# Substitutions in a minibinder against a Komagataeibacter sulfotransferase

Target, a sulfotransferase from Komagataeibacter: MSSEFIFHCMSGLPRSGSTLLAAILRQNPNVQHAGITSPVLPMIVKISSIMVEGELVTEFNESQRKNLIYGIIKNYYLNKTSTHNKNIIFDNHRMWCTRLNLLDYIDPNSKVICCVRDPVWIINSFERIIQSDPLLGSHLIPIEYRGTLHERVEALLSNGGAFGYCWKAIREAFYSKFSRKLIIVDYDTLTKRPKETLIRLESILGIKHHVYDFNNINFNSANRFDENLNTVGLHSVGKHIHPPSRHLEGSKNP

Starting minibinder: MNENFLDEIKAMADLVRKGKIEPEEALKDILMYVFISVNGVSDPPRPTEKEINELLEKVFEKAKEKADDETKEEIKKLIEEELKK

Every structure and binding outcome described here is computed rather than measured.

## Asp7His/Glu25Gln

Placed in the starting design, Asp7His/Glu25Gln seems inconsequential for predicted binding. The substitutions remove a negative charge from each of the binder's first two helices. Neither version settles into a reliable position on the target, so there are no contacts to interpret. The starting sequence remains the working design.

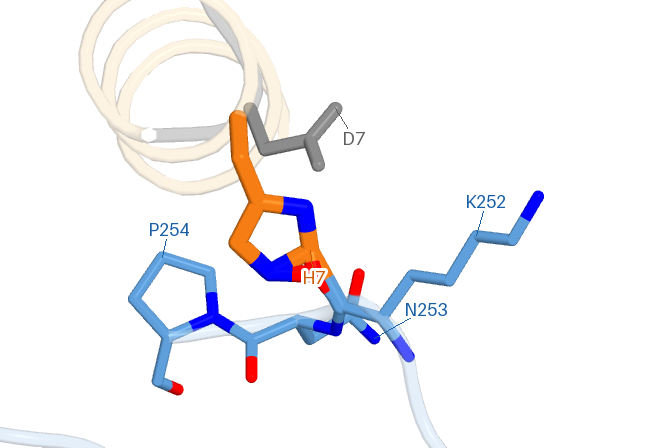
Asp7His, with the old side chain in gray, the new one in orange, and target Lys252, Asn253 and Pro254 in blue. Here and below, any dashes link polar atoms that lie close in one sampled model; some don't hold up in repeat predictions, and the text doesn't count them.

## Asp7Tyr/Asp43Ile

Against the target, Asp7Tyr/Asp43Ile makes for a better predicted binder. The complex now has a defined arrangement, in which Ile43, in the binder loop after helix 2, rests against target Arg180 and Ile204. Tyr7, on binder helix 1, finds no consistent partner.

An aliphatic side chain plausibly suits target Ile204 and the hydrocarbon stem of Arg180 better than a carboxylate does, although the two substitutions arrive together and neither can take sole credit. Both enter the working design.

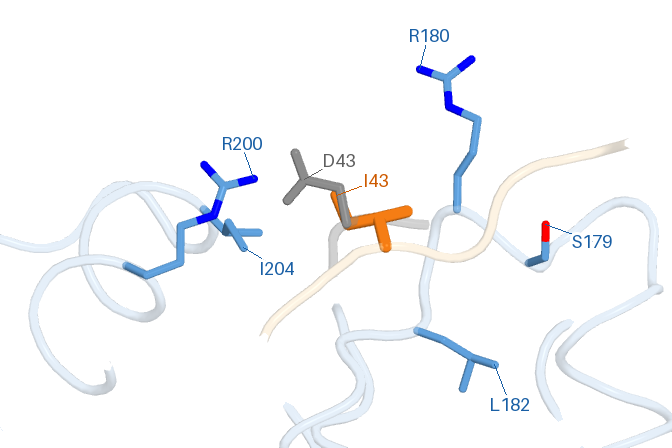
Asp43Ile, shown with target Arg180, Leu182, Arg200 and Ile204.

## Ile21Tyr/Asp29Tyr

The prediction for Ile21Tyr/Asp29Tyr against the target: unfavorable. In the working design, Asp29 on helix 2 hydrogen-bonds to target Trp167 and lies against target Arg171 in a salt bridge, while binder loop residue Ile21 has no lasting contact. With both tyrosines present, the binder can no longer be placed reliably.

Tyrosine is larger than aspartate and cannot supply the charge that pairs with arginine, so position 29 is the likelier cause. Neither substitution is kept.

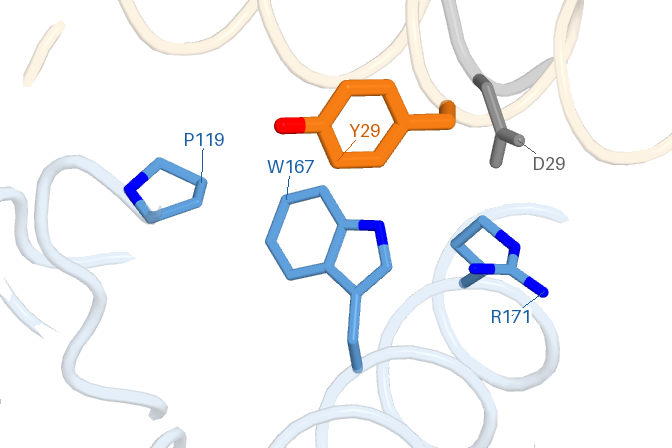
Asp29Tyr, shown with target Pro119, Trp167 and Arg171.

## Leu31Phe/Ile43Ala

When it comes to Leu31Phe/Ile43Ala, modelled binding stays about where it was. On binder helix 2, Leu31 only grazes target Tyr175, whereas Phe31 lies against both Phe174 and Tyr175. In the binder loop, Ala43 gives up the isoleucine's packing and just brushes target Leu182 and Ile204. Binder Ile36 also gains contact with target Asp186, and binder Val41 with target Val185.

A gain at position 31 may offset a loss at 43, or both may matter little. The working design keeps Leu31 and Ile43.

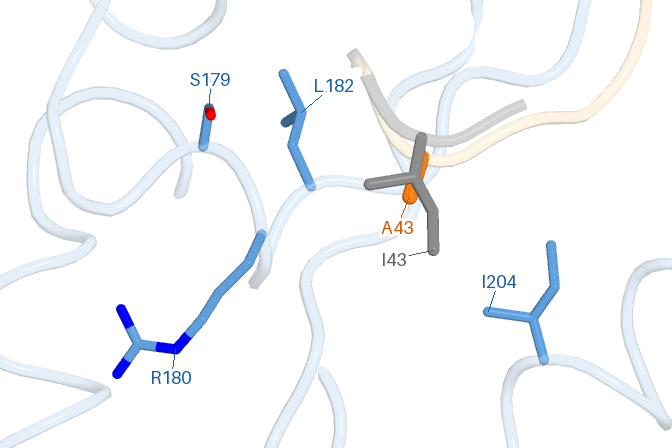
Ile43Ala, shown with target Ser179, Arg180, Leu182 and Ile204.

## Ile36Val

The model estimates that Ile36Val diminishes binding. Ile36, on binder helix 2, sits against Val116 and Ile184, two nonpolar strand residues of the target. With valine, the complex has no dependable arrangement. Valine keeps the branching and hydrophobicity but is one carbon shorter, which suggests that reach matters on this patch. Ile36 stays.

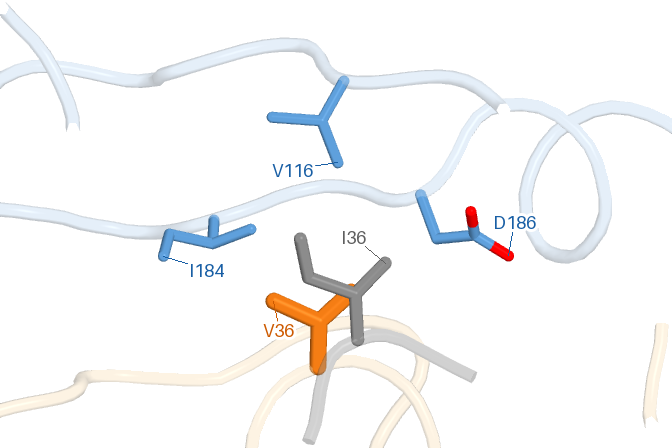
Ile36Val, shown with target Val116, Ile184 and Asp186.

## Glu8Phe/Asp14Ser

With the working design as the baseline, Glu8Phe/Asp14Ser greatly raises predicted affinity. Neither of the original acidic residues on binder helix 1 engages the target consistently. Now Phe8 nestles against target Pro119, Val120 and Trp167, and Ser14 hydrogen-bonds to target Glu154.

The binder shifts, bringing more of helix 1 into play: its Tyr7, Met12 and Leu15 meet target Val153, Leu157 and Glu154, respectively. In exchange, binder Asp29 loses its packing against target Arg171, and binder Ile36 leaves target Ile184.

The phenyl ring probably covers a nonpolar patch that glutamate suits poorly, while serine may turn repulsion between two acids into a hydrogen bond. Their shares cannot be separated, and both are carried forward.

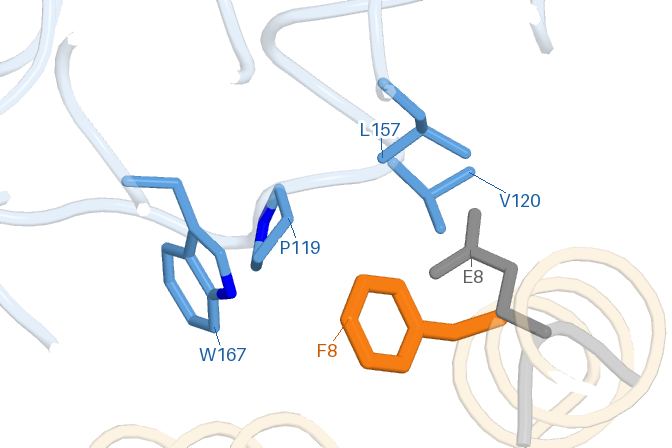
Glu8Phe, with the old binder laid onto the new pose, shown with target Pro119, Val120, Leu157 and Trp167.

## Pro47Met

In the working design, Pro47Met appears favorable to predicted binding. Pro47, in the binder loop, has no regular partner, but methionine reaches target Tyr175. Ile52 on binder helix 3 joins it at that ring, while binder Lys28 loses contact with target Arg171.

A long, flexible, nonpolar side chain suits an aromatic surface, and removing proline's backbone constraint may also let the loop adjust. Met47 joins the working design.

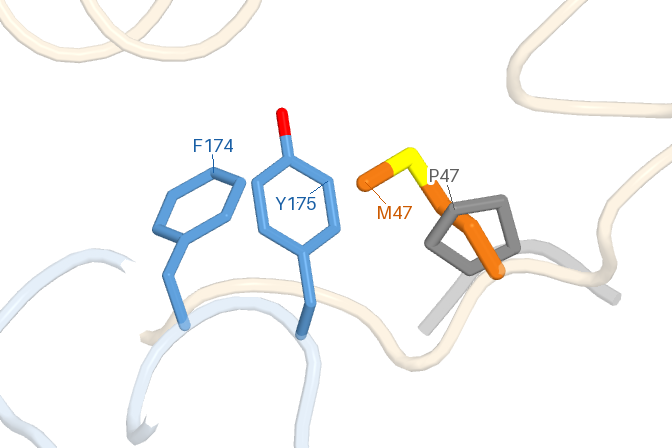
Pro47Met, shown with target Phe174 and Tyr175.

## Glu3Lys/Phe35Asn

Glu3Lys/Phe35Asn is expected to make for a much worse binder. Position 3 on binder helix 1 has no stable target contact with either charge. On helix 2, Asn35 still touches target Phe174, as Phe35 does, but a small polar amide is probably a poor substitute for ring-to-ring packing.

Other contacts rearrange. Binder Tyr7 and Ile36 part from target Val153 and Pro119, and binder Lys20 loses its hydrogen bond to target Tyr145, while binder Lys28, Pro44 and Pro45 pick up new packing. Position 35 is the main suspect, though it is not tested alone. The variant is set aside.

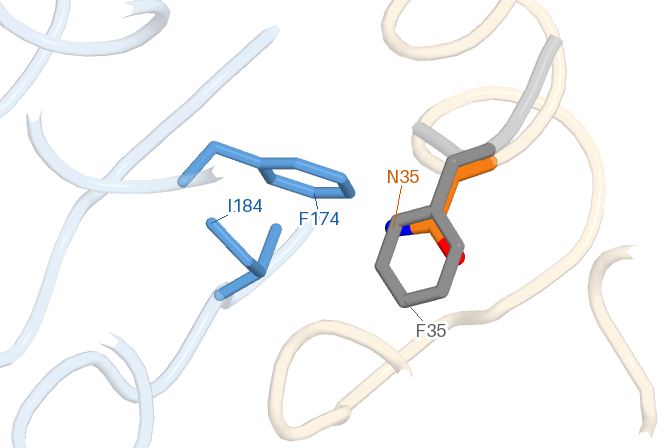
Phe35Asn, shown with target Phe174 and Ile184.

## Met32Pro

The computed verdict on Met32Pro: strongly unfavorable. Met32 extends from binder helix 2 across target Trp167, Ile170, Arg171 and Phe174. Proline retains Trp167 and Phe174 and adds Tyr175, but misses Ile170 and Arg171. Binder Phe8 and Ile36 both lose target Pro119, and binder Glu25 stops packing against target Arg171, although binder Tyr33 gains target Trp167.

Proline is short and lacks the backbone NH needed for helical hydrogen bonding, so it likely both underfills the site and strains the helix. Met32 is retained.

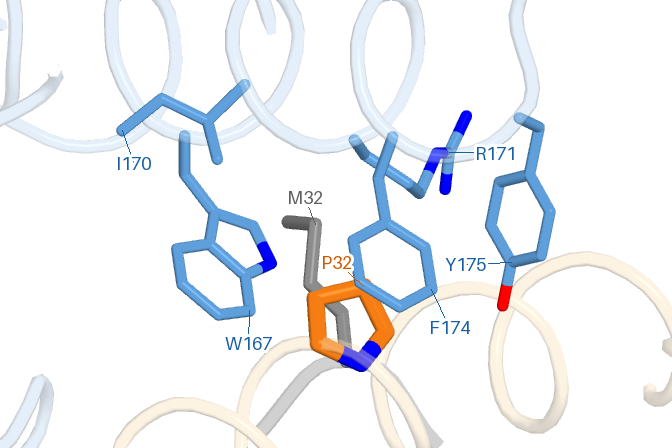
Met32Pro, shown with target Trp167, Ile170, Arg171, Phe174 and Tyr175.

## Pro44Asp

With Pro44Asp, predicted binding gets much worse. This binder loop proline lies against target Phe174, Leu182 and Ile184. Aspartate instead hydrogen-bonds to target Ser179 and the backbone of Arg180, rests against Arg180, and pairs its own backbone with that of Leu182. Binder Asp29 and Pro45 gain contacts, but binder Ile43 and Ile52 lose target Arg180 and Tyr175, respectively.

The new hydrogen bonds apparently cannot repay the lost nonpolar packing, perhaps because polar groups must first give up their bonds to water. The working design keeps Pro44.

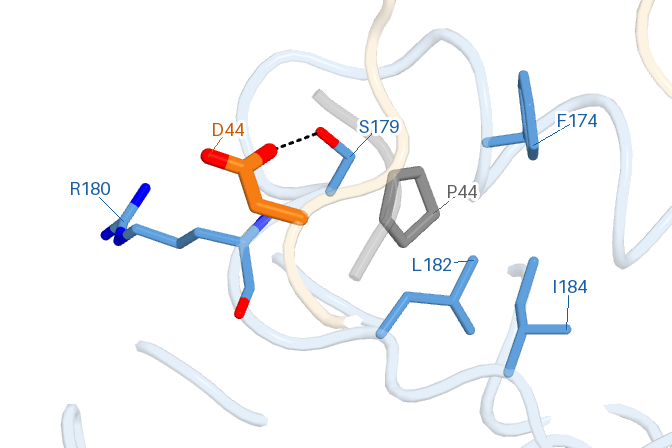
Pro44Asp, shown with target Phe174, Ser179, Arg180, Leu182 and Ile184.

## Arg46Tyr

By the model's estimate, Arg46Tyr leaves binding essentially unchanged. Arg46, in the binder loop, leans on target Lys177. Tyrosine spreads across target Tyr175, Ser176 and Lys177, with a backbone hydrogen bond to Ser179, and binder Met32 gains a backbone hydrogen bond to target Tyr175. The contacts do not explain why this broader footprint brings no benefit. Arg46 stays.

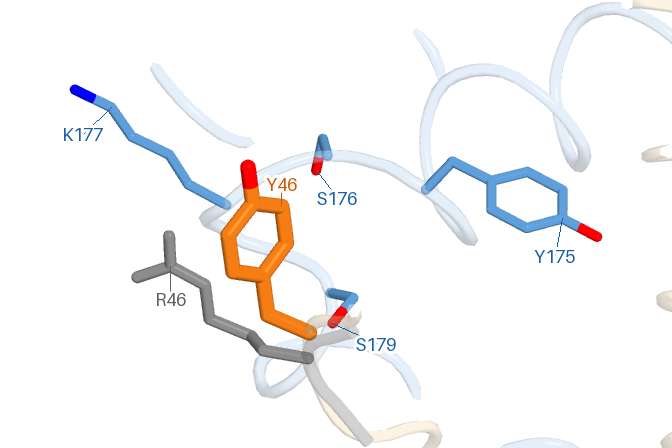
Arg46Tyr, shown with target Tyr175, Ser176, Lys177 and Ser179.

## Lys10Asp/Met32Gln

Relative to the working design, Lys10Asp/Met32Gln sharply lowers computed affinity. Position 10 on binder helix 1 has no persistent partner before or after. Gln32 still lies along target Trp167, Ile170 and Arg171 and hydrogen-bonds to the backbones of Trp167 and Arg171, but loses Phe174. Binder Lys20, Arg46 and Met47 also let go of target Tyr145, Lys177 and Tyr175, respectively, while binder Asp29 regains packing against target Arg171.

Glutamine is close to methionine in length and is comfortable in a helix. Together with Met32Pro, this suggests that the site needs both reach and hydrophobicity, although the charge reversal at position 10 may contribute. Neither substitution is adopted.

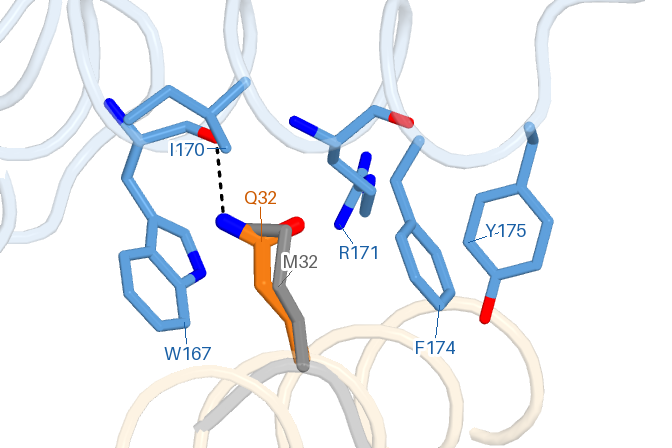
Met32Gln, shown with target Trp167, Ile170, Arg171, Phe174 and Tyr175.

## Tyr7Asp/Lys28Val

Tyr7Asp/Lys28Val, placed in the working design, seems highly unfavorable to modelled binding. Binder Tyr7 rests on target Val153, whereas Asp7 only skims target Val120. On binder helix 2, Val28 preserves the lysine's packing and backbone hydrogen bond with target Tyr175 and adds contact with Arg171. Binder Met47, however, comes away from that tyrosine.

Losing the ring at position 7 plausibly loosens helix 1, and valine's low helix propensity could unsettle helix 2. Either or both may be responsible, and the working design is unchanged.

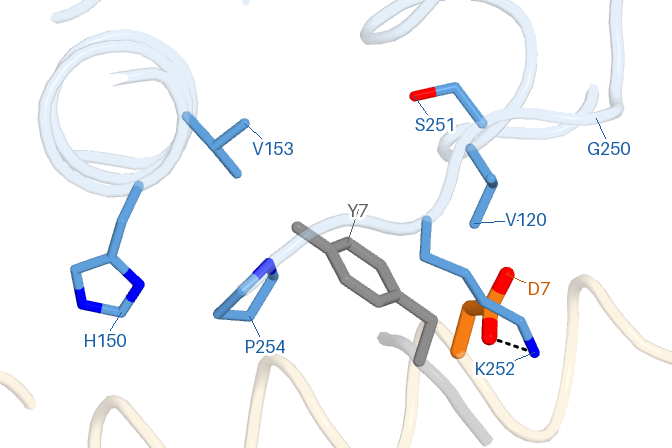
Tyr7Asp, shown with target residues including Val120, His150 and Val153.

## Val41Leu/Pro44Leu

Against the target, Val41Leu/Pro44Leu gives a far weaker predicted binder. In the binder loop, Leu41 keeps the valine's contacts with target Thr197 and Arg200 and adds Val185. Leu44 holds target Phe174 and Leu182 but loses Ile184. Binder Ile36 and Met47 separate from target Pro119 and Tyr175, while binder Lys28 gains target Arg171.

Read alongside Pro44Asp, this suggests that position 44 depends on proline's compact shape or rigid backbone as well as its nonpolar surface. Extra bulk at position 41 cannot be excluded as a cause. Both leucines are dropped.

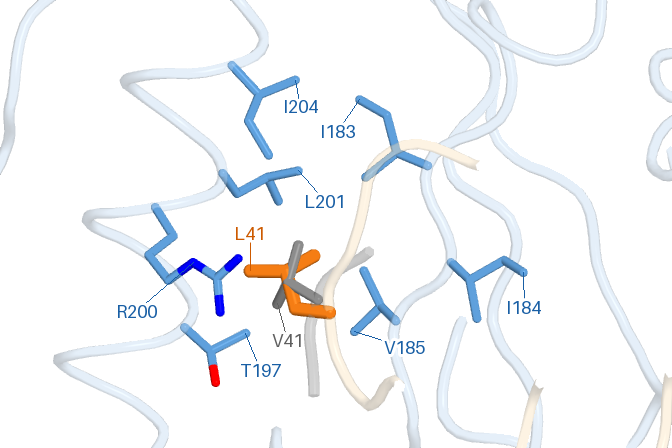
Val41Leu, shown with target residues including Val185, Thr197 and Arg200.

## Glu3Ile/Leu31His

The prediction for Glu3Ile/Leu31His: unfavorable to binding. Binder position 3 again stays out of regular contact. His31 packs against and hydrogen-bonds to target Tyr175, which Leu31 hardly reaches, and binder Lys28 gains target Arg171. Meanwhile, binder Tyr7, Arg46 and Met47 lose target Val153, Lys177 and Tyr175, respectively.

Histidine may engage the target tyrosine at the expense of binder Met47, though an indirect effect of Ile3 remains possible. The variant is not carried forward.

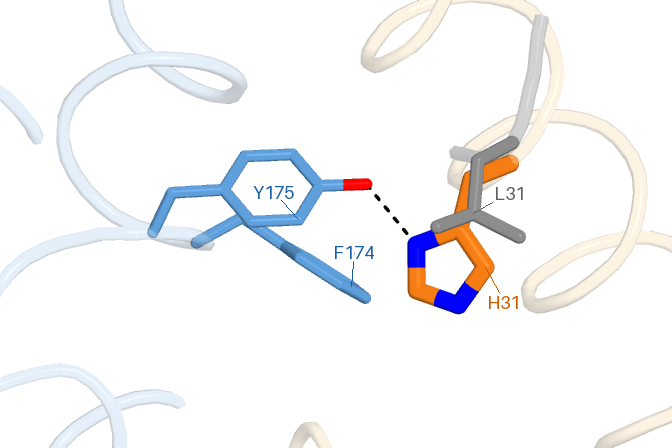
Leu31His, shown with target Phe174 and Tyr175.

## Asp7Tyr/Glu8Phe/Asp14Ser/Asp43Ile/Pro47Met

The working design with these substitutions is the best of the series and is predicted to bind far better than the start.

Its sequence: MNENFLYFIKAMASLVRKGKIEPEEALKDILMYVFISVNGVSIPPRMTEKEINELLEKVFEKAKEKADDETKEEIKKLIEEELKK

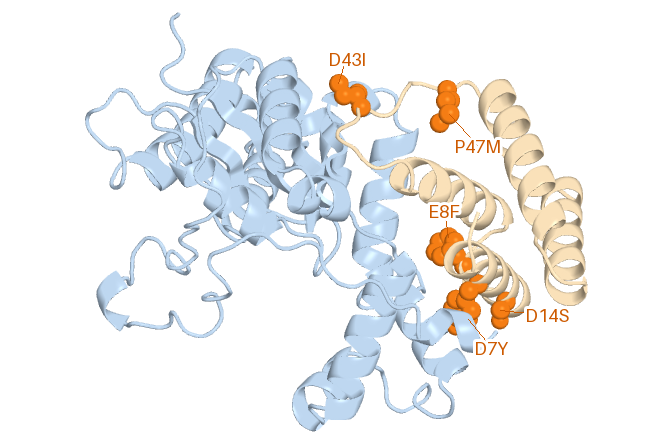
The whole final complex, with the target in pale blue, the binder in pale orange and the side chains that differ from the start as orange spheres.

## What the target wants from a binder

The predictions favor a nonpolar center on binder helix 2. It comprises a long hydrophobic Met32 across target Trp167, Ile170, Arg171 and Phe174, an aromatic Phe35 against target Phe174, and isoleucine rather than valine at 36, against target Val116, Pro119 and Trp167. Beside these, the binder's acidic Glu25 and Asp29 pair with target Arg171.

On helix 1, they favor aromatic residues at 7 and 8, the first on target Val153 and the second on target Pro119 and Trp167, with a small, neutral hydrogen-bonding residue at 14 facing target Glu154. These preferences, like those at 29, 35 and 43, are inferred from paired substitutions.

In the binder loop, Gly40 and Ser42 pair backbone to backbone with target Asp186 and Ile184. The favored side chains nearby are nonpolar: Ile43 toward target Ile204, Pro44 on target Phe174, Leu182 and Ile184, and Met47 on target Tyr175.

The predictions argue against polar residues at binder positions 32, 35 and 44, proline at 32, loss of the acid at 29, and acids at 7, 8 and 14. They do not reliably reward added contacts, and they disfavor new hydrogen bonds that come at the cost of established nonpolar packing.